# Nanobody design against a DUF4440 protein from Acrobeloides nanus

The target is a DUF4440 domain-containing protein from Acrobeloides nanus, and the binder is a 126-residue nanobody (VHH).

Target sequence: MPTQEEVNRILQKIQSGYEEAFATGDPVKVATFYDTHGVVINSTEDKAWHGRAEITKFYADFMKEESNLKMIGDENFEANNGNYLIQRGHYESDTPKGHIRAPYEQIFKRQNDGSYLIIRDQY

Starting nanobody: QVQLVESGGGLVQAGDSLRLSCAASGRIFDTDILGWFRQALGKEREFVAVIIVKNGAEYYTDSVKGRFTISRDNAKNTVYLQMNSLKPEDTAVYYCARYSSDGPSFVNDPNAVEYWGQGTQVTVSS

Predicted starting complex, target first:
């Protein structure tokens, strides 16, 4: 069972890479952080994007409006001996109408190679 | 009729912190969009911060990002503005605002606000 320090370190590393991928402006690179059956959910608009193709489209649209994405984890959890990691936090970004700070929840599933991919991303 | 009452304003030194409160006379609902505007002498009322109650999203004008934080207390029907690292440029009357409805495209438009508070003065000396 992973320690809290291990969980925090793993998620910090993942989010740093995710932020770097976002900063490239290439939505395909960001989509690789998601499981092939992963889902992005917008709770305000009741919309969802299933799988990497739809998630790539989501990020192509998102990047038109939002820049300088920062992922700030508030709480990190693990389940099933580290097979799942959960991060609740907030993201920050810049938009033409001002700076946004909004909550998110991401659930990560451990892969056979020991890496983690996002299976559910709610914002 | 909804009433909004601001408190917590005052005279402070540059670098100080201040917390504004806005008590709503009615219930705060999940559909509410609540926020703060400010008006400096001789200027138009400008957007400062807003919170969308449904999902907790917060928007800030660029000049206050990283320094100001909007929050709410559901049990007290109260919205707060925590103002840190205050600058003389933050001197203004601060107004609590409750929006009439609808999406983030109007969060920085004072004409989208349905109810205003009476305002509380914040003065930041150098």
């Amino acid at each position: 069972m992973p320690t809290q320090e291990e969980v925090n370190r793993i998620l910090q590393k993942i989010q740093s890479g995710y932020e770097e991928a976002f900063a490239t402006g290439d939505p395909v690179k960001v989509a690789t952080f998601y499981d092939t059956h992963g889902v992005v959910i917008n709770s305000t608009e009741d919309k969802a994007w299933h799988g990497r193709a739809e998630i790539t489209k989501f990020y192509a649209d998102f990047m038109k409006e939002e820049s300088n994405l920062k992922m700030i984890g508030d709480e990190n959890f693990e389940a099933n001996n580290g097979n799942y990691l959960i991060q609740r936090g907030h993201y920050e970004s810049d938009t033409p109408k001002g700076h946004i700070r909004a909550p998110y929840e991401q659930i990560f599933k451990r892969q056979n190679d020991g890496s983690y991919l996002i299976i559910r991303d709610q914002y | 009729q909804v009433q909004l009452v601001e408190s917590g304003g005052g005279l402070v030194q540059a670098g100080d912190s201040l917390r504004l409160s806005c008590a709503a006379s009615g219930r705060i609902f999940d559909t509410d969009i609540l926020g703060w505007f400010r008006q400096a002498l001789g200027k138009e009322r400008e957007f400062v911060a807003v919170i969308i109650v449904k999902n907790g999203a917060e928007y800030y004008t660029d000049s206050v990002k990283g320094r100001f934080t909007i929050s709410r207390d559901n049990a007290k029907n109260t919205v707060y503005l925590q103002m840190n690292s205050l600058k003389p440029e933050d001197t203004a009357v601060y107004y609590c605002a409750r929006y009439s409805s609808d999406g983030p495209s109007f969060v920085n438009d004072p004409n989208a606000v349905e109810y205003w508070g009476q305002g509380t003065q914040v003065t930041v000396s150098s």

The site includes a target strand running from Gly98 to Pro103, neighbouring residues such as Tyr91, Asp94 and Lys97, a polar stretch from Ser43 to Asp46, and the loop residue Glu66. At the start, the nanobody's Glu58 and Tyr60 form backbone hydrogen bonds with target Arg101 and His99, its Tyr59 rests against Ile100, and its Lys65 forms a salt bridge with Asp94.

Numbering is sequential along each chain and follows no antibody scheme. None of these binders has been made or assayed, so all structures and binding effects are predictions.

## Trial 1: I52L

According to the structural model, I52L in CDR2 increases binding, and it is carried forward. Neither isoleucine nor leucine makes a steady contact with the target here, so the contacts do not explain the gain.

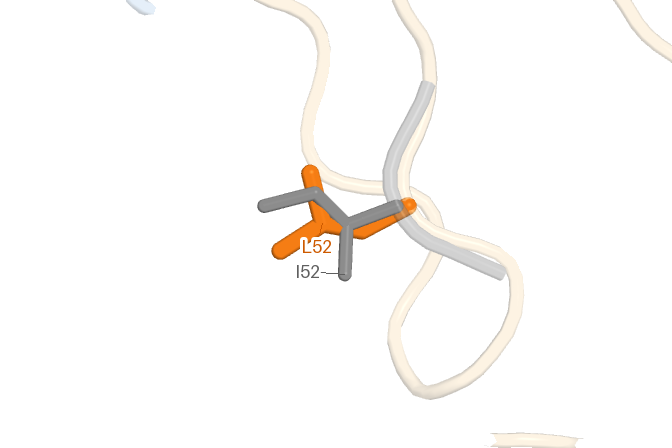
The I52L substitution, with the old side chain gray and the new one orange; target residues, blue in close-ups, are too distant to appear here. Only one of the repeated predictions is pictured each time, with dashes for its possible hydrogen bonds; a bond that most other predictions lack is treated as absent in the text.

## Trial 2: N55F

In terms of predicted binding, N55F makes the nanobody far inferior to the best design so far. Asn55 in CDR2 lies against target Thr44, whereas the variant cannot be placed reliably on the target. An aromatic ring is probably too bulky or too nonpolar for this polar spot.

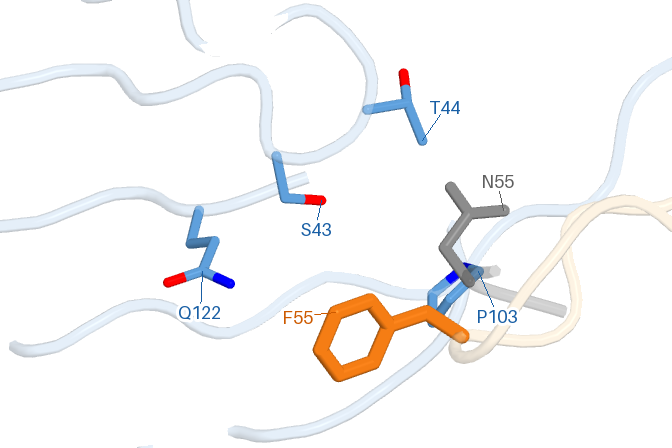
The N55F substitution with target Ser43, Thr44, Pro103 and Gln122.

## Trial 3: E58M/V107L/N108H

When E58M/V107L/N108H is modeled, the complex is strongly destabilized. Beforehand, Glu58 in CDR2 forms a salt bridge with target Arg101, Asn108 in CDR3 hydrogen-bonds to the backbone of target Lys97, and the nanobody's Val107 has no lasting contact. The variant has no well-defined binding mode, and this trial cannot separate the three effects.

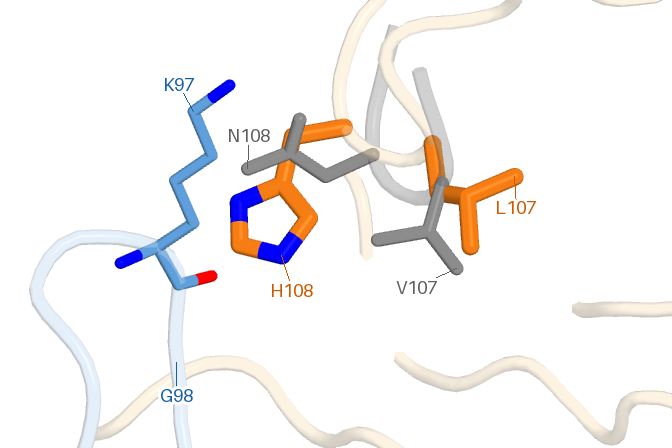
The N108H and V107L substitutions with target Lys97 and Gly98.

## Trial 4: T31G/I33A/A57R

The model indicates that T31G/I33A/A57R greatly increases binding, and all three substitutions join I52L in the best design so far. Ala57 in CDR2 only touches target Ala102. Arg57 keeps that contact and adds a salt bridge to target Glu66 and a hydrogen bond to target Tyr91. Nearby, the nanobody's Lys54 trades contact with Thr44 for a salt bridge to Asp46, and its Asn55 gains a hydrogen bond to Ser43.

Arginine is a plausible source of the gain, since its long chain can lie along the strand while its charged tip reaches polar partners. It is not tested alone, however, and the two CDR1 positions, which make no steady target contact before or after, may contribute indirectly.

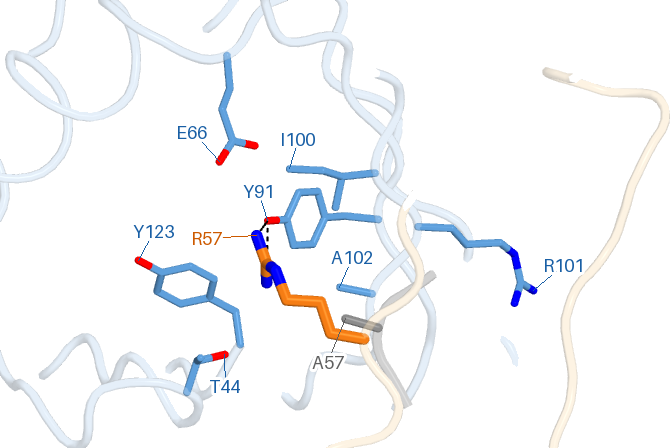
The A57R substitution with target residues including Glu66, Tyr91 and Ala102.

## Trial 5: N55D/E58M/N108H

N55D/E58M/N108H is expected to bind far more weakly than the best design so far. The nanobody's Asn55 hydrogen-bonds to target Ser43 and Thr44, but Asp55 merely rests against Thr44, and the bridge from Lys54 to target Asp46 disappears. Met58 loses the salt bridge to target Arg101 while keeping the backbone bond and packing. Position 108 only grazes target Lys97 with either side chain. Aspartate may suit this patch poorly because it lacks the amide's hydrogen-bond donor and brings negative charge toward an acidic stretch.

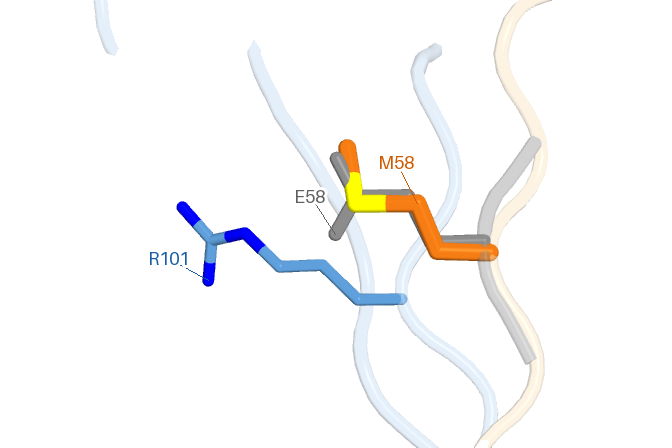
The E58M substitution with target Arg101.

## Trial 6: E58M

When E58M is modeled alone, the stability of the complex is about unchanged, and the design keeps Glu58. Methionine preserves the backbone hydrogen bond and packing with target Arg101, giving up only the salt bridge. That charge pair therefore seems dispensable, which suggests that the losses in trials 3 and 5 arise from the other substitutions or from the combinations.

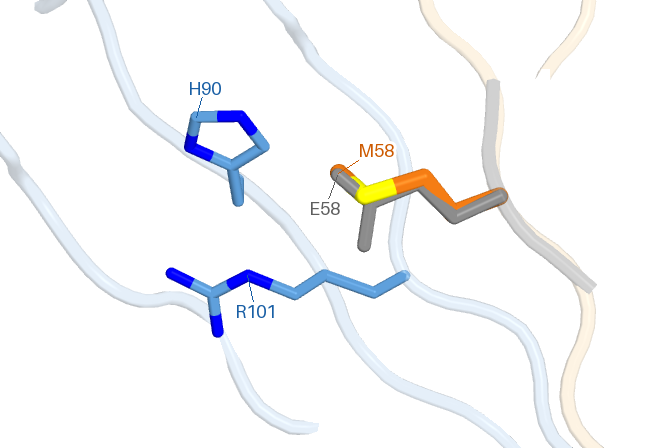
The E58M substitution with target His90 and Arg101.

## Trial 7: R57Y

According to the structural model, R57Y sharply decreases binding. Tyrosine lies against target Ile100, Ala102 and Pro103, but forfeits arginine's links to Glu66 and Tyr91. The nanobody's Lys54 also loses its salt bridge and Asn55 its hydrogen bonds, and both settle against target Thr44. Extra nonpolar contact apparently cannot replace this polar network.

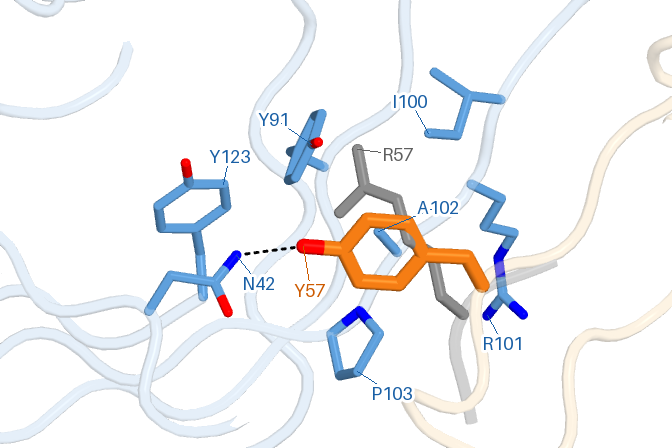
The R57Y substitution with target residues including Tyr91, Ile100, Ala102 and Pro103.

## Trial 8: K54Y/N55L/R57Y

As a binder, K54Y/N55L/R57Y is predicted to fall far below the best design so far. It removes the CDR2 side chains that bond to target Ser43, Thr44, Asp46, Glu66 and Tyr91, and no dependable complex emerges. The loss of both positive charges and the amide is a likely cause, although R57Y is already very damaging alone.

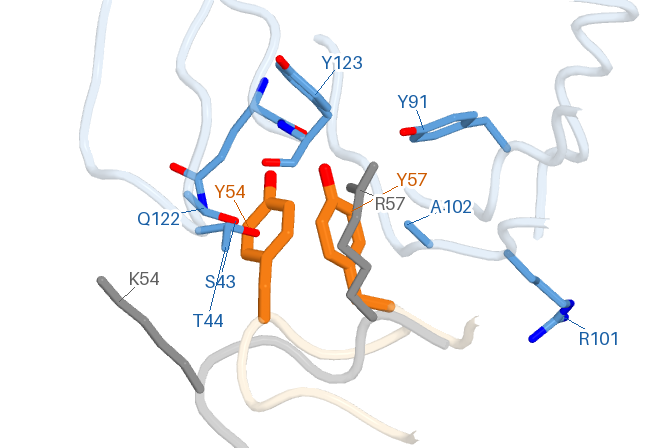
The R57Y and K54Y substitutions with target residues including Ser43, Thr44, Tyr91 and Ala102.

## Trial 9: I28T

Modeling I28T gives a much less stable complex. This CDR1 position has no steady target contact with either residue, yet the nanobody's Lys54 loses its bridge to target Asp46, and its Asn55 loses the hydrogen bonds to Ser43 and Thr44. The smaller, polar threonine may disturb packing within the nanobody that helps to position CDR2.

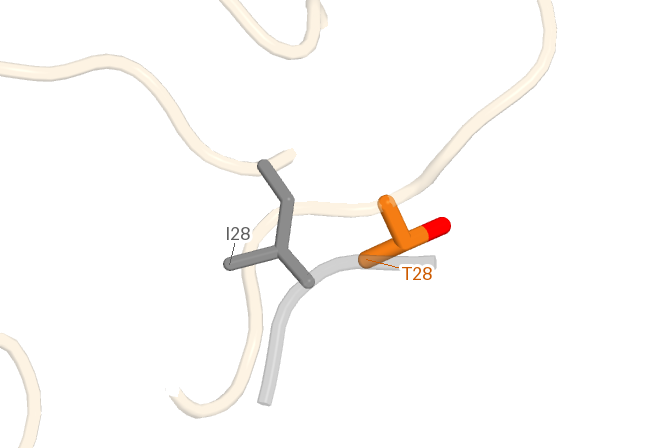
The I28T substitution, with no target residue near enough to be drawn.

## Trial 10: N55A/R57V/E58H

In the model, N55A/R57V/E58H greatly decreases binding, and the nanobody's placement becomes uncertain. Alanine cannot reproduce the amide's hydrogen bonds to target Ser43 and Thr44, and valine has neither the reach nor the charge for target Glu66. Histidine also removes the acid facing target Arg101, though trial 6 suggests that this charge matters little.

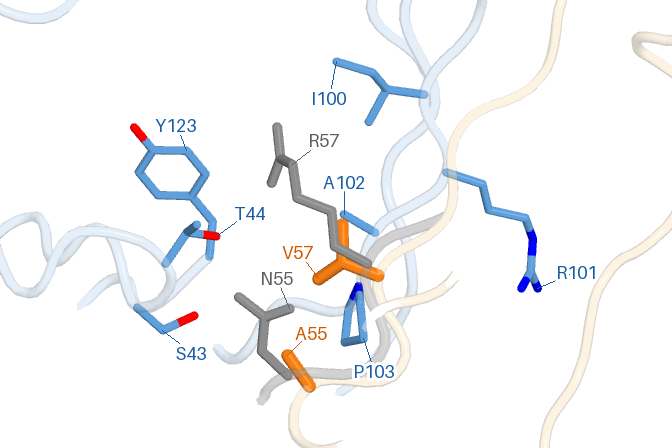
The R57V and N55A substitutions with target residues including Ser43, Thr44 and Ala102.

## Trial 11: V107L

V107L is expected to make the binder far inferior to the best design so far. Neither side chain at this CDR3 position steadily touches the target, but the salt bridge from the nanobody's Arg57 to target Glu66 is lost. The effect appears indirect, and the contacts do not show how it travels. This substitution could also account for the result of trial 3.

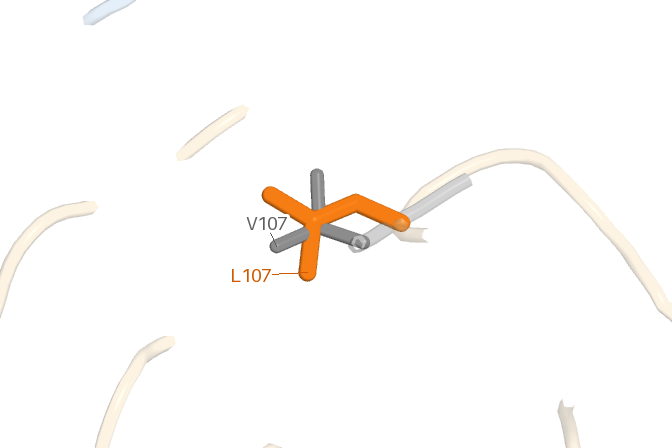
The V107L substitution, with no target residue near enough to be drawn.

## Trial 12: P104V

When P104V is modeled, the complex is essentially unaffected, and the substitution is not kept. Pro104 in CDR3 only brushes target Glu45, and valine makes no steady contact, so there seems to be little at stake in the exchange.

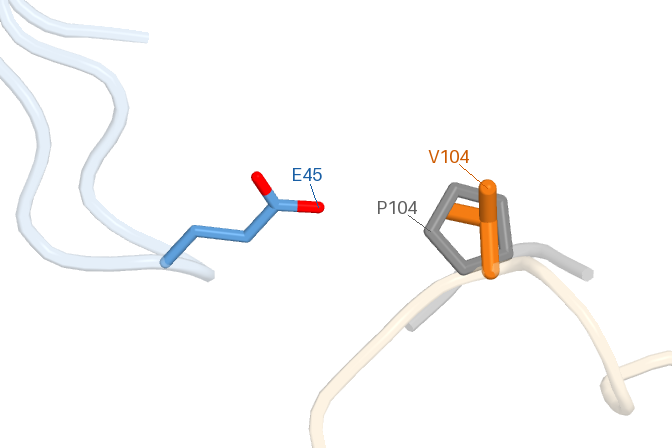
The P104V substitution with target Glu45.

## Trial 13: L52F/K54I/G56S

According to the structural model, L52F/K54I/G56S severely decreases binding, leaving no reliable arrangement of the two proteins. Isoleucine cannot replace the salt bridge from Lys54 to target Asp46 or its hydrogen bond to the backbone of target Ser43. The nanobody's Leu52 just grazes Thr44, and its Gly56 lightly touches Arg101 and Pro103, so larger residues might also crowd CDR2. The individual contributions remain unresolved.

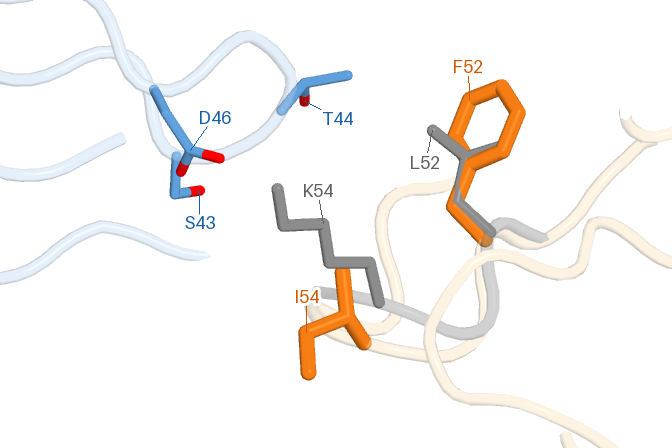
The K54I and L52F substitutions with target Ser43, Thr44 and Asp46.

## Trial 14: S101W

In predicted binding, S101W is on par with the best design so far, and it is not carried forward. Ser101 in CDR3 has no steady target contact. Tryptophan skims target Thr44, and the nanobody's Val107 comes to rest against target Lys97, but these additions seem too marginal to help.

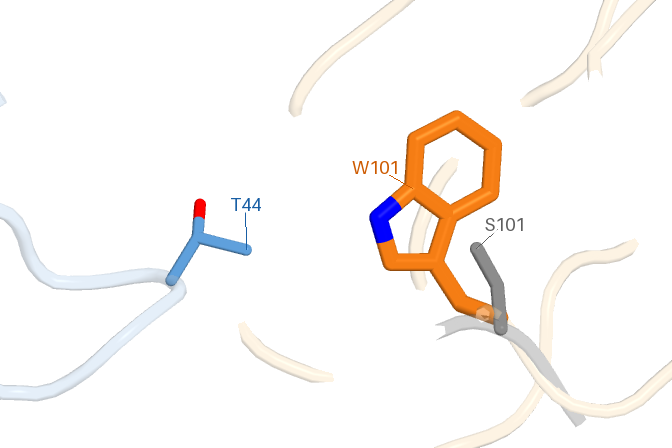
The S101W substitution with target Thr44.

## Trial 15: L52F/R57T/E58D

With L52F/R57T/E58D, the modeled complex is strongly destabilized and has no clear geometry. Threonine is neutral and probably too short to replace arginine's links to target Glu66 and Tyr91. A larger ring near target Thr44 and a shorter acid facing target Arg101 may add to the loss.

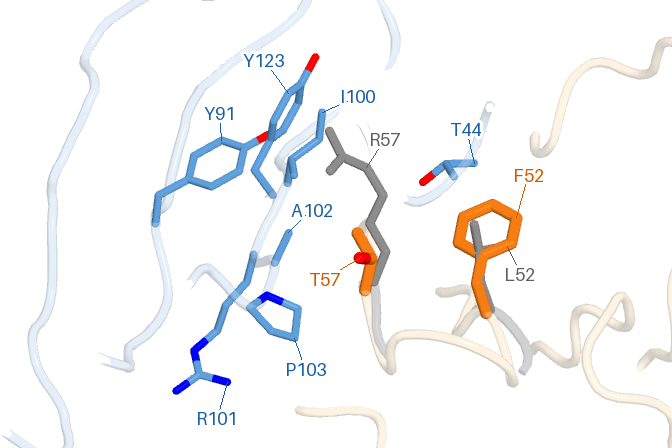
The R57T and L52F substitutions with target residues including Thr44, Tyr91 and Ala102.

## Trial 16: K54M/R57Y/N108Q

The model indicates that K54M/R57Y/N108Q greatly decreases binding, and it yields no trustworthy placement. The nanobody loses its positive partners for target Asp46 and Glu66, while the replaced Asn108 has only a glancing contact with target Lys97. R57Y alone could explain the outcome, so little can be inferred about the other two substitutions.

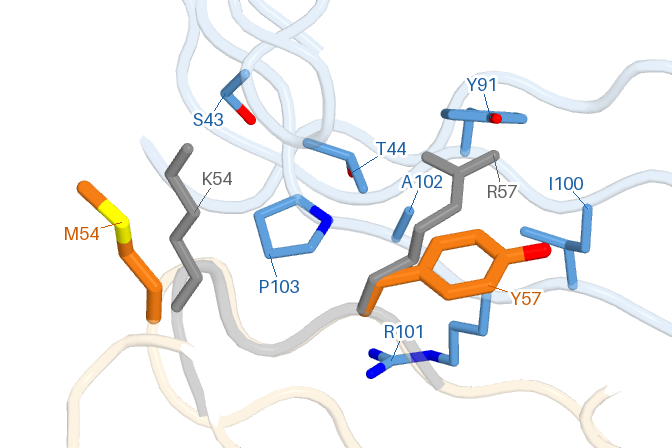
The R57Y and K54M substitutions with target residues including Ser43, Thr44, Tyr91 and Ala102.

## The final design and what the target favors

The best design overall comes from trial 4 and carries T31G/I33A/I52L/A57R. It is predicted to bind far better than the starting nanobody, with a confidently modeled interface.

Final sequence: QVQLVESGGGLVQAGDSLRLSCAASGRIFDGDALGWFRQALGKEREFVAVILVKNGREYYTDSVKGRFTISRDNAKNTVYLQMNSLKPEDTAVYYCARYSSDGPSFVNDPNAVEYWGQGTQVTVSS

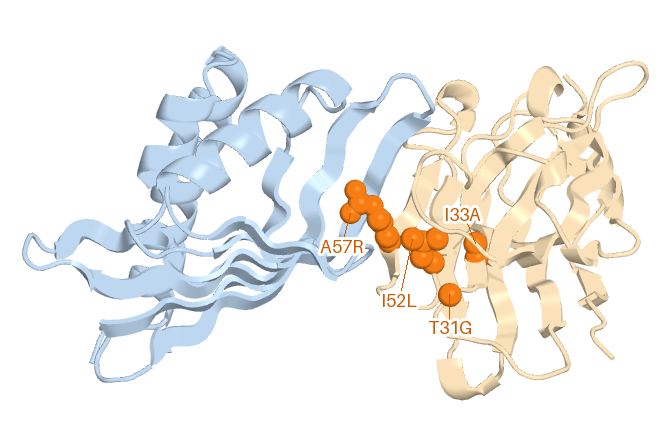
The whole final complex, with the target pale blue, the nanobody pale orange and the side chains that differ from the start as orange spheres.

The predictions favor a binder that pairs its backbone with target Arg101 and His99 through positions 58 and 60. Position 58 accepts methionine as well as glutamate, so packing and backbone bonding seem to matter more there than charge. The nanobody's Tyr59 against Ile100, Tyr60 against His99 and Lys65 bridging to Asp94 complete this part of the interface, though none of them is varied.

Beside that pairing, the predictions favor a polar, positively charged CDR2: arginine at 57 for target Glu66 and Tyr91, asparagine at 55 for target Ser43 and Thr44, and lysine at 54 for target Asp46. Single substitutions support the choices at 55 and 57, while the case for Lys54 rests on its contacts and on combined substitutions.

They disfavor aromatic replacements at 55 and 57, and every tested combination that removes one of these three polar side chains. They also favor keeping the nanobody's Ile28, Leu52 and Val107, where even modest changes affect predicted binding despite little or no direct contact with the target.